# Editing a minibinder against a bacterial DUF370 protein

The binder covers a stretch of β-strand and the neighbouring helices on its target, a bacterial DUF370 domain-containing protein. All structures and binding effects here are model predictions, not experimental findings.

Target sequence: MPAPAVLNVGFYNFVMTDKIVALCSSESAPMRRLVQNLRKEGAVIDATQGRRTKSIIFTSGSQIVLSAISQETLAKRLAAQDGGIGPSTVELEAAEDEMEADEE

Starting binder, 88 residues: QSSNNRVYLPVGGGLFEIDLSAMPDDFSAEEIQEALSELIEARRRGEEPSAEQAYRILERLRAATSSEDFRDSLDVARQAVEEVRRRQ

Predicted structure:
Amino acid sequence: MPAPAVLNVGFYNFVMTDKIVALCSSESAPMRRLVQNLRKEGAVIDATQGRRTKSIIFTSGSQIVLSAISQETLAKRLAAQDGGIGPSTVELEAAEDEMEADEE
Amino acid sequence: QSSNNRVYLPVGGGLFEIDLSAMPDDFSAEEIQEALSELIEARRRGEEPSAEQAYRILERLRAATSSEDFRDSLDVARQAVEEVRRRQ
Repeated sequence: MPAPAVLNVGFYNFVMTDKIVALCSSESAPMRRLVQNLRKEGAVIDATQGRRTKSIIFTSGSQIVLSAISQETLAKRLAAQDGGIGPSTVELEAAEDEMEADEE
Repeated sequence: QSSNNRVYLPVGGGLFEIDLSAMPDDFSAEEIQEALSELIEARRRGEEPSAEQAYRILERLRAATSSEDFRDSLDVARQAVEEVRRRQ
């Protein structure tokens, strides 16, 4: 089953799917430290538009991409073959993530 | 109701899921980077990620922790790699 050519990682930032190595959560302490180290090396592309980072996309290049969309949602987009290209998809995914964050 | 510690690897035409929820807060960020470096290098060479590489990542992470809970979760993930191998 073919993957989409690009993955929408939020706010019309796209990553070529053949460059994706891993989709990871950003919320663990080891992952936060990894991101900090990579920022110091200039290896971070920030696609969050200032919203809370939810996922880290590791690429075959020397850089990682930070997204405000969860890695579960990005995985669904890869499985859905459209890569989340629709104009309303980013806004729907952000709203769903905000609803989950309200629970205590 | 958090699934935020899951990792997805594109392997064998699908997505392989690894649950890292048991990873200790003090687990080494360098070990994570080294574990992923084999996949990164393979992709740079134009190689397709494989179940064997996923298995090696899991072995690396398992060897790098003394946490029994994290080791148990990594053992579960290794069983899932066997399912991917069976489909090939």

The binder's first strand pairs with target L23, its first helix lies across target V21, M31, L34 and F58, and the loop before that helix meets target R33. Each trial edits the running best, initially this starting design.

## F27I and E30A

Problem: Do F27I and E30A together tend to improve or spoil binding?

Solution: They are predicted to spoil it badly. Loop residue F27 originally hydrogen-bonds through its backbone to target R33, while E30 in the first helix grazes target N37. The variant has no reliable placement on the target, and neither edit can be singled out.

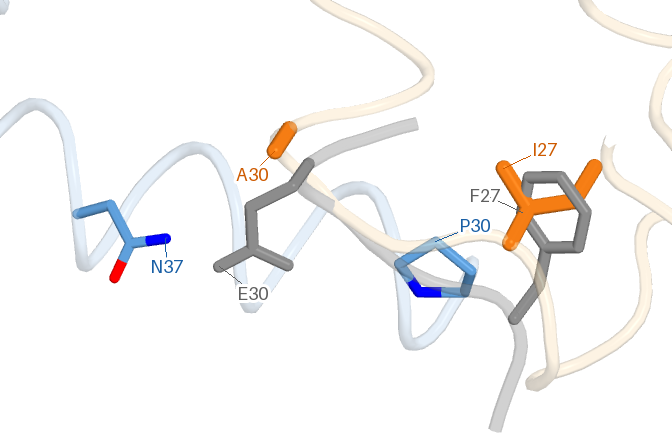
F27I and E30A near target P30 and N37, with old side chains gray, new ones orange and target residues blue. Only one of the repeated predictions is pictured each time, with dashes for its possible hydrogen bonds; the text follows the consensus of the predictions, so the two can differ.

## N4G

Problem: Would you keep N4G or drop it?

Solution: Either way; predicted binding hardly shifts. Glycine gives up this loop residue's hydrogen bonds to target S25, E27 and Q71, which suggests they contribute little. The running best retains N4.

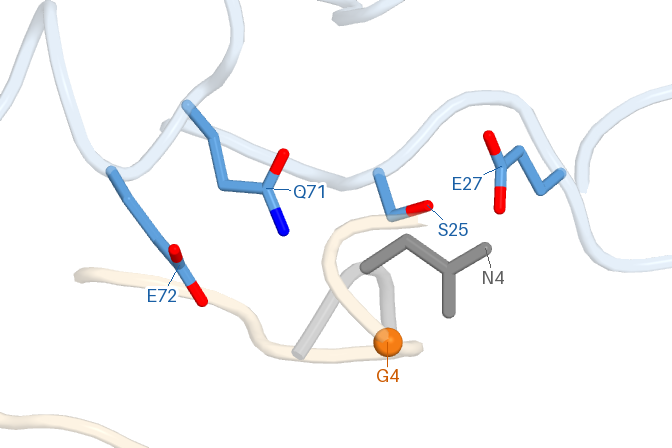
N4G near target S25, E27, Q71 and E72.

## V7A

Problem: Does V7A make a better or a worse binder?

Solution: A far better one, by prediction, and it becomes the running best. Alanine rests against target C24 as valine does, while binder R6 gains a backbone hydrogen bond with target S25. The smaller side chain probably lets the strands pair more closely.

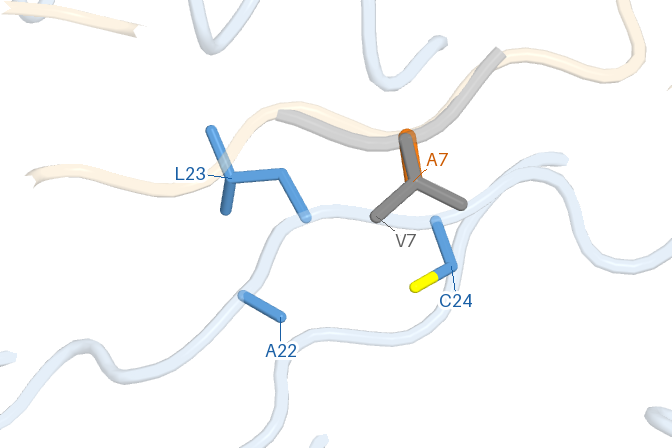
V7A beside target A22, L23 and C24.

## A7I

Problem: Consider A7I. Does it raise, lower or preserve binding?

Solution: It lowers predicted binding. Isoleucine reaches target A22 as well as C24, but binder R6 loses its hydrogen bond to target Q71. Both branched residues trail alanine, suggesting that space between the strands is tight.

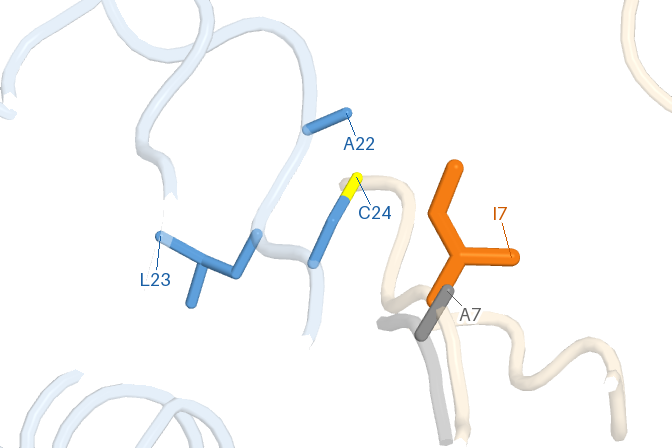
A7I beside target A22, L23 and C24.

## L36R

Problem: Is L36R a gain-of-affinity edit?

Solution: No, predicted affinity falls sharply. Arginine keeps this helix position's contact with target F58 and hydrogen-bonds to the backbone of target S62, but binder I40 leaves target V21. Burying a charge in this nonpolar patch probably costs more than the new bond repays.

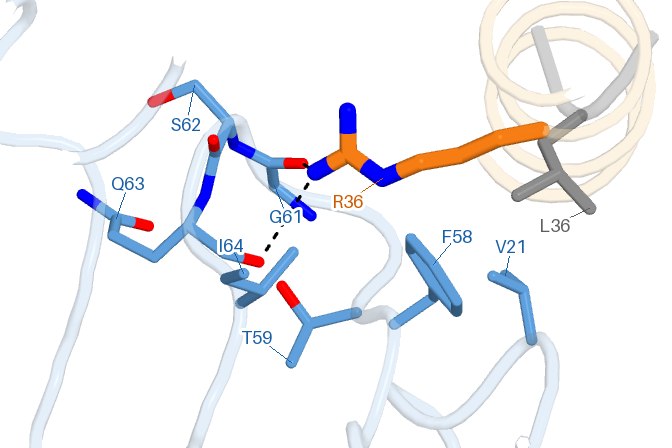
L36R near target V21, F58 and S62.

## N4G with A7 in place

Problem: Does N4G tend to improve or spoil binding in this background?

Solution: It seems to do neither in the model. Backbone hydrogen bonds to target S25 and Q71 again fade to glancing contacts, apparently at little cost. N4 stays.

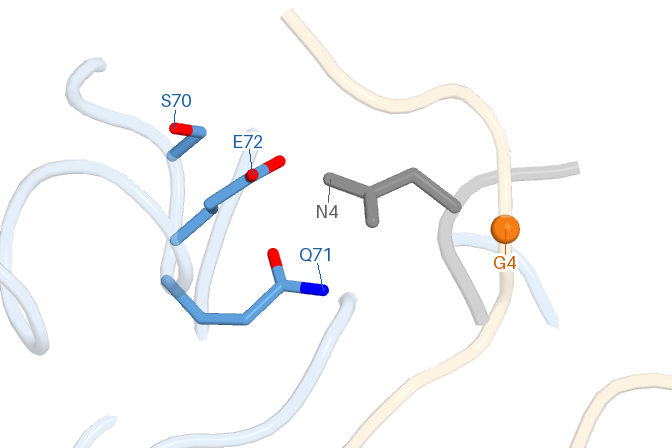
N4G near target S70, Q71 and E72.

## I40L

Problem: Would you keep I40L or drop it?

Solution: Either way; computed binding is similar. Isoleucine in the first helix touches target V21 and S60, while leucine touches only S60. Binder L39 and R43 may cover V21 well enough. I40 stays.

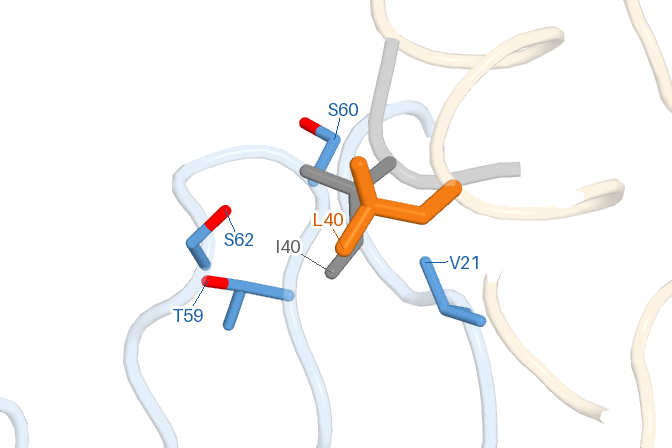
I40L near target V21, S60 and S62.

## D25R

Problem: Does D25R make the binder better or worse?

Solution: Neither; predicted binding stays comparable. Both loop residues touch target A29 and hydrogen-bond to target R33 through the backbone, which may be why reversing the charge matters so little. D25 stays.

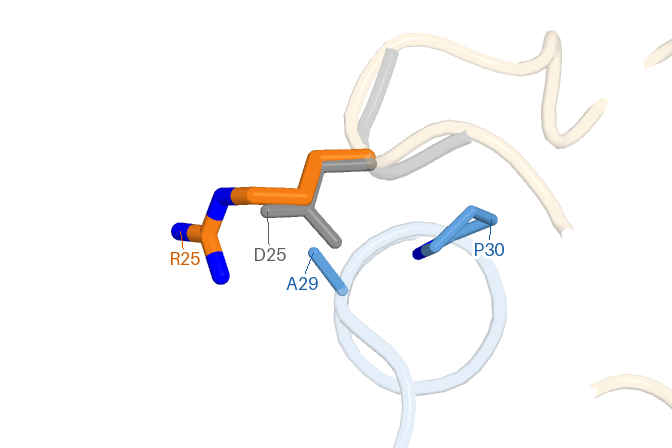
D25R near target A29 and P30.

## L15K

Problem: Consider L15K. Does it raise, lower or preserve binding?

Solution: The model says it lowers it. Leucine on the second strand lies against target A75, whereas lysine only brushes target A79, and binder R6 loses its bond to target Q71. This nonpolar helix face likely prefers a hydrophobic partner.

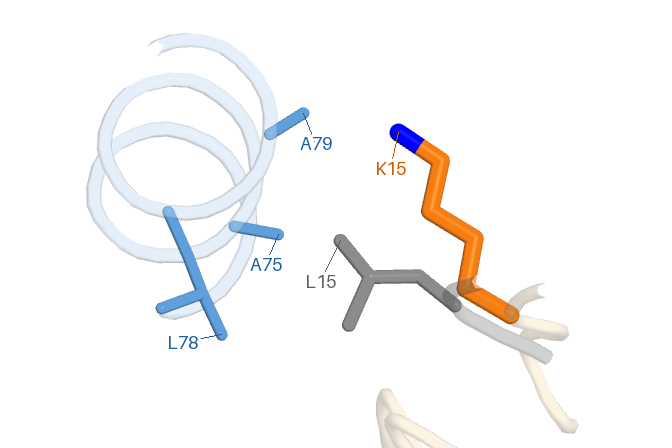
L15K near target A75, L78 and A79.

## A29F and Q33E

Problem: Do A29F and Q33E bring a gain in affinity?

Solution: No, expected affinity is about the same, and neither is adopted. In the first helix, phenylalanine adds target N37 to alanine's contacts with target R33 and L34, and glutamate touches L34 as glutamine does. Binder I32 slips off L34, so gains and losses may cancel.

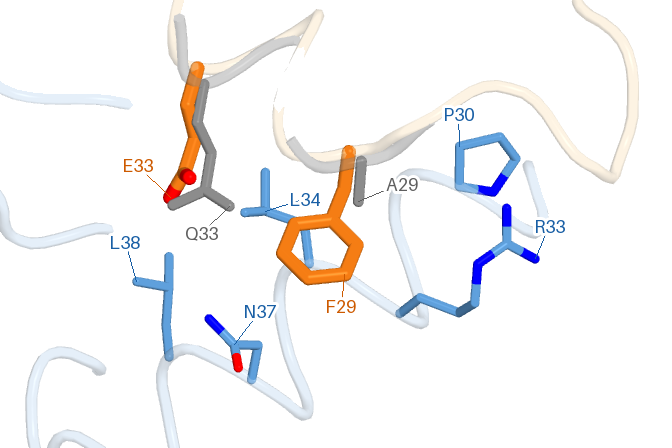
A29F and Q33E near target R33, L34 and N37.

## N5E

Problem: Does N5E tend to improve or spoil binding?

Solution: Neither, by prediction, so N5 stays. Asparagine in this loop grazes target S25 and S28; glutamate settles against S28 but approaches the negative target E27. A new salt bridge from binder R6 to target E72 may offset the repulsion.

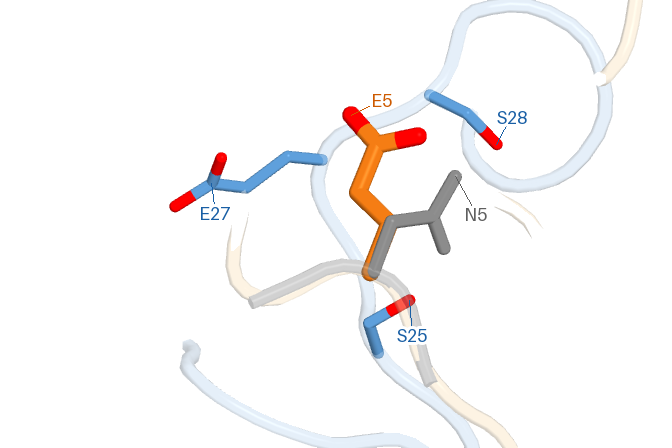
N5E near target S25, E27 and S28.

## Q1S and R6K

Problem: Would you keep Q1S and R6K or drop them?

Solution: Keep them; predicted binding improves, and both join the running best. Position 1 has no lasting target contact before or after, and lysine retains arginine's backbone hydrogen bonds to target S25 and Q71. Binder P10 gains contact with target V21, but the contacts do not reveal which edit helps or why.

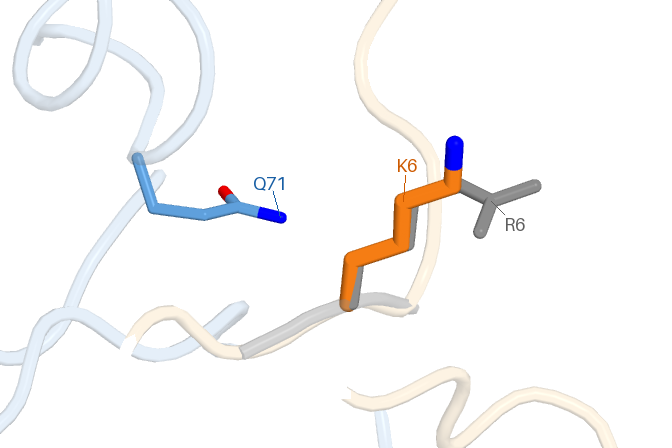
R6K beside target Q71.

## F27V

Problem: Is the binder better or worse with F27V?

Solution: Neither; it is computed to be comparable, and F27 stays. Valine preserves the contact with target P30 and the backbone bond to target R33. The ring seems dispensable, so its removal alone is unlikely to explain the result of F27I with E30A.

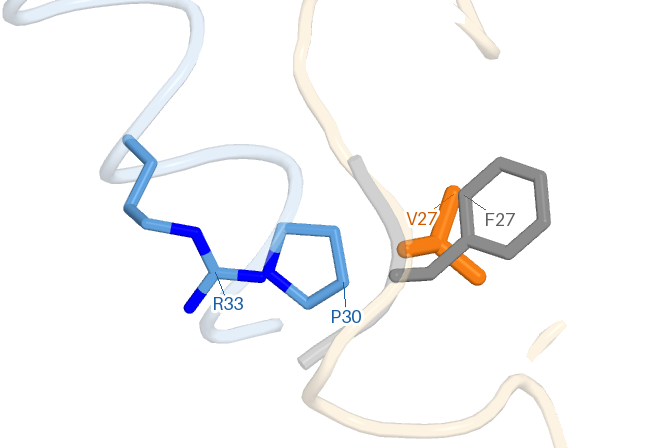
F27V beside target P30 and R33.

## Y8L and R43Y

Problem: Consider Y8L with R43Y. Do they raise, lower or preserve binding?

Solution: They lower modelled binding. Leucine keeps the strand pairing with target L23 and leans on that residue, but abandons tyrosine's contacts with target Q71, E72 and A75. In the helix, Y43 still touches target S60 but loses arginine's contact with target V21 and hydrogen bond to the target I20 backbone. Either change could be responsible.

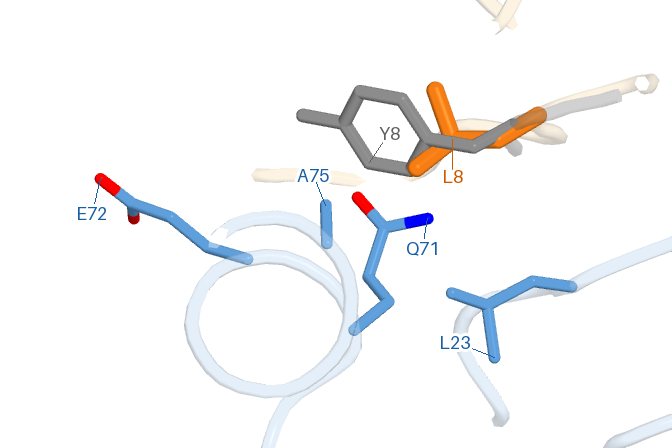
Y8L near target L23, Q71, E72 and A75.

## S1A and Y8F

Problem: Do S1A and Y8F increase affinity?

Solution: No, they reduce predicted affinity. Position 1 remains free of steady contacts, phenylalanine keeps tyrosine's partners, and binder K6 even gains a salt bridge to target E72. The missing hydroxyl may matter, but the contacts do not explain the decline, and S1A could contribute.

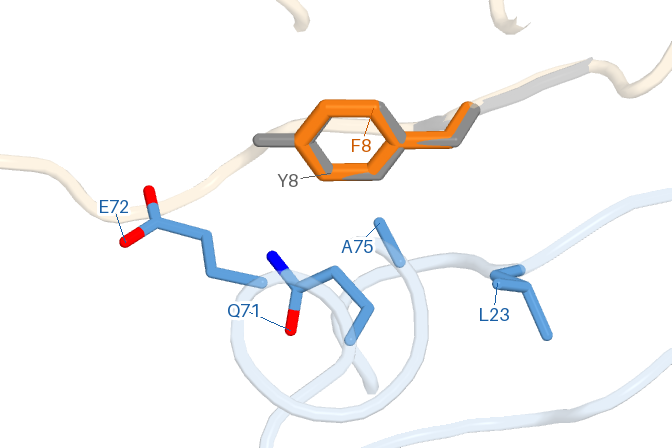
Y8F near target L23, Q71, E72 and A75.

## L9F and D26W

Problem: Do L9F and D26W tend to improve or spoil binding?

Solution: They are expected to spoil it. Strand position 9 still touches target A22, and loop position 26 still only skims target R33, but binder P10 loses target I20 and V21. The larger ring at 9 may lift the strand's end, though the edits are not tested separately.

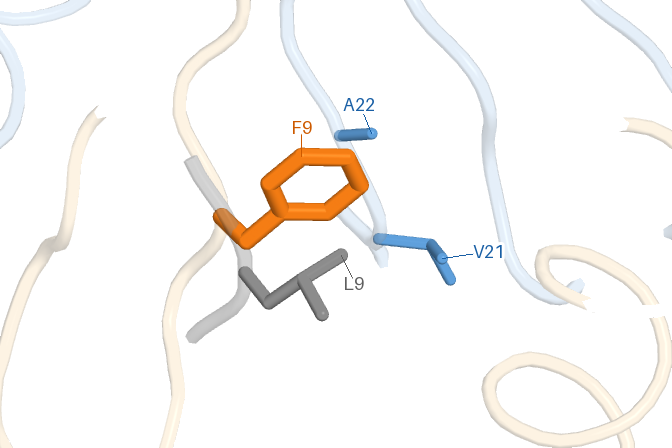
L9F beside target V21 and A22.

## Q33M and I40L

Problem: Would you keep Q33M and I40L or drop them?

Solution: Either way; predicted binding barely moves, and the running best stands. Methionine adds target F58 to glutamine's contact with target L34, while leucine again keeps target S60 and loses V21. Since I40L is neutral alone, the extra contact seems to add little.

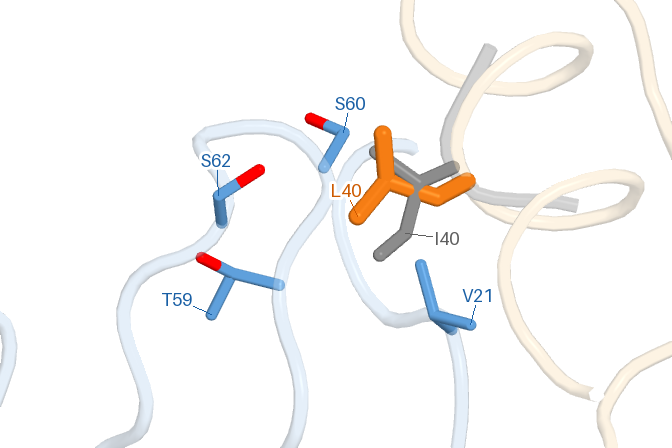
I40L near target V21, S60 and S62.

## Y8I and A29V

Problem: Do Y8I and A29V make a better or a worse binder?

Solution: A worse one, in the model. Isoleucine keeps the strand pairing but loses target E72. Valine adds target P30 to alanine's contacts, while binder I32 loses target L34 and binder P10 loses target V21. Every variant replacing Y8 fares worse, which points to the tyrosine, although each carries another edit.

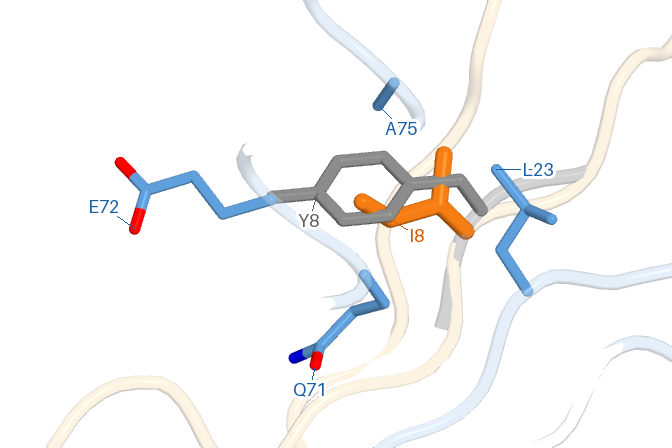
Y8I near target L23, Q71, E72 and A75.

## I32R

Problem: Consider I32R. Does it raise, lower or preserve binding?

Solution: It lowers predicted binding drastically. Isoleucine in the first helix nestles against target M31 and L34; with arginine, no dependable bound arrangement emerges. A long, charged side chain probably cannot fit this hydrophobic spot.

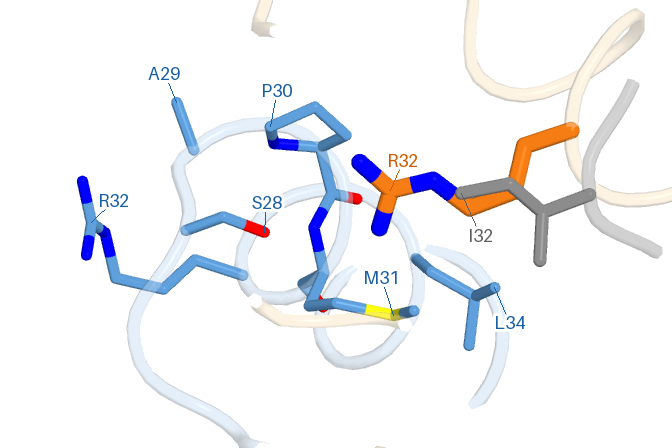
I32R laid onto the earlier design's pose, near target P30, M31 and L34.

## The resulting design

The overall best carries Q1S, R6K and V7A. It is predicted to bind far better than the start, with a confidently modelled interface.

Final sequence: SSSNNKAYLPVGGGLFEIDLSAMPDDFSAEEIQEALSELIEARRRGEEPSAEQAYRILERLRAATSSEDFRDSLDVARQAVEEVRRRQ

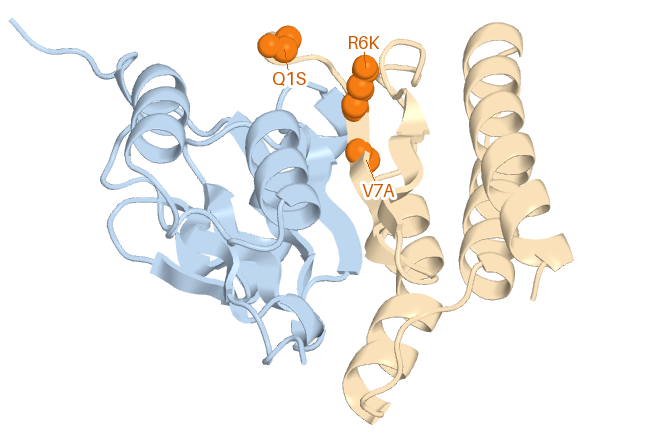
The final complex, with the target pale blue, the binder pale orange and side chains that differ from the start as orange spheres.

## What this target wants

The predictions favor close strand pairing with target L23 and S25, with a small alanine at binder position 7 facing target C24. They favor keeping binder Y8 against target Q71, E72 and A75 and, less certainly, L9 and R43. Serine at 1 and lysine at 6 are favored as a pair.

Binder positions 15, 32 and 36 appear to need hydrophobic side chains, facing target A75, M31 with L34, and F58 respectively. Binder positions 4, 5, 25, 27 and 40, and the paired edits at 29 and 33, tolerate some variation without predicted gain.

The predictions argue against branched side chains at 7, against combining F27I with E30A, and against positive charges on the nonpolar patches, even when they bring a new hydrogen bond.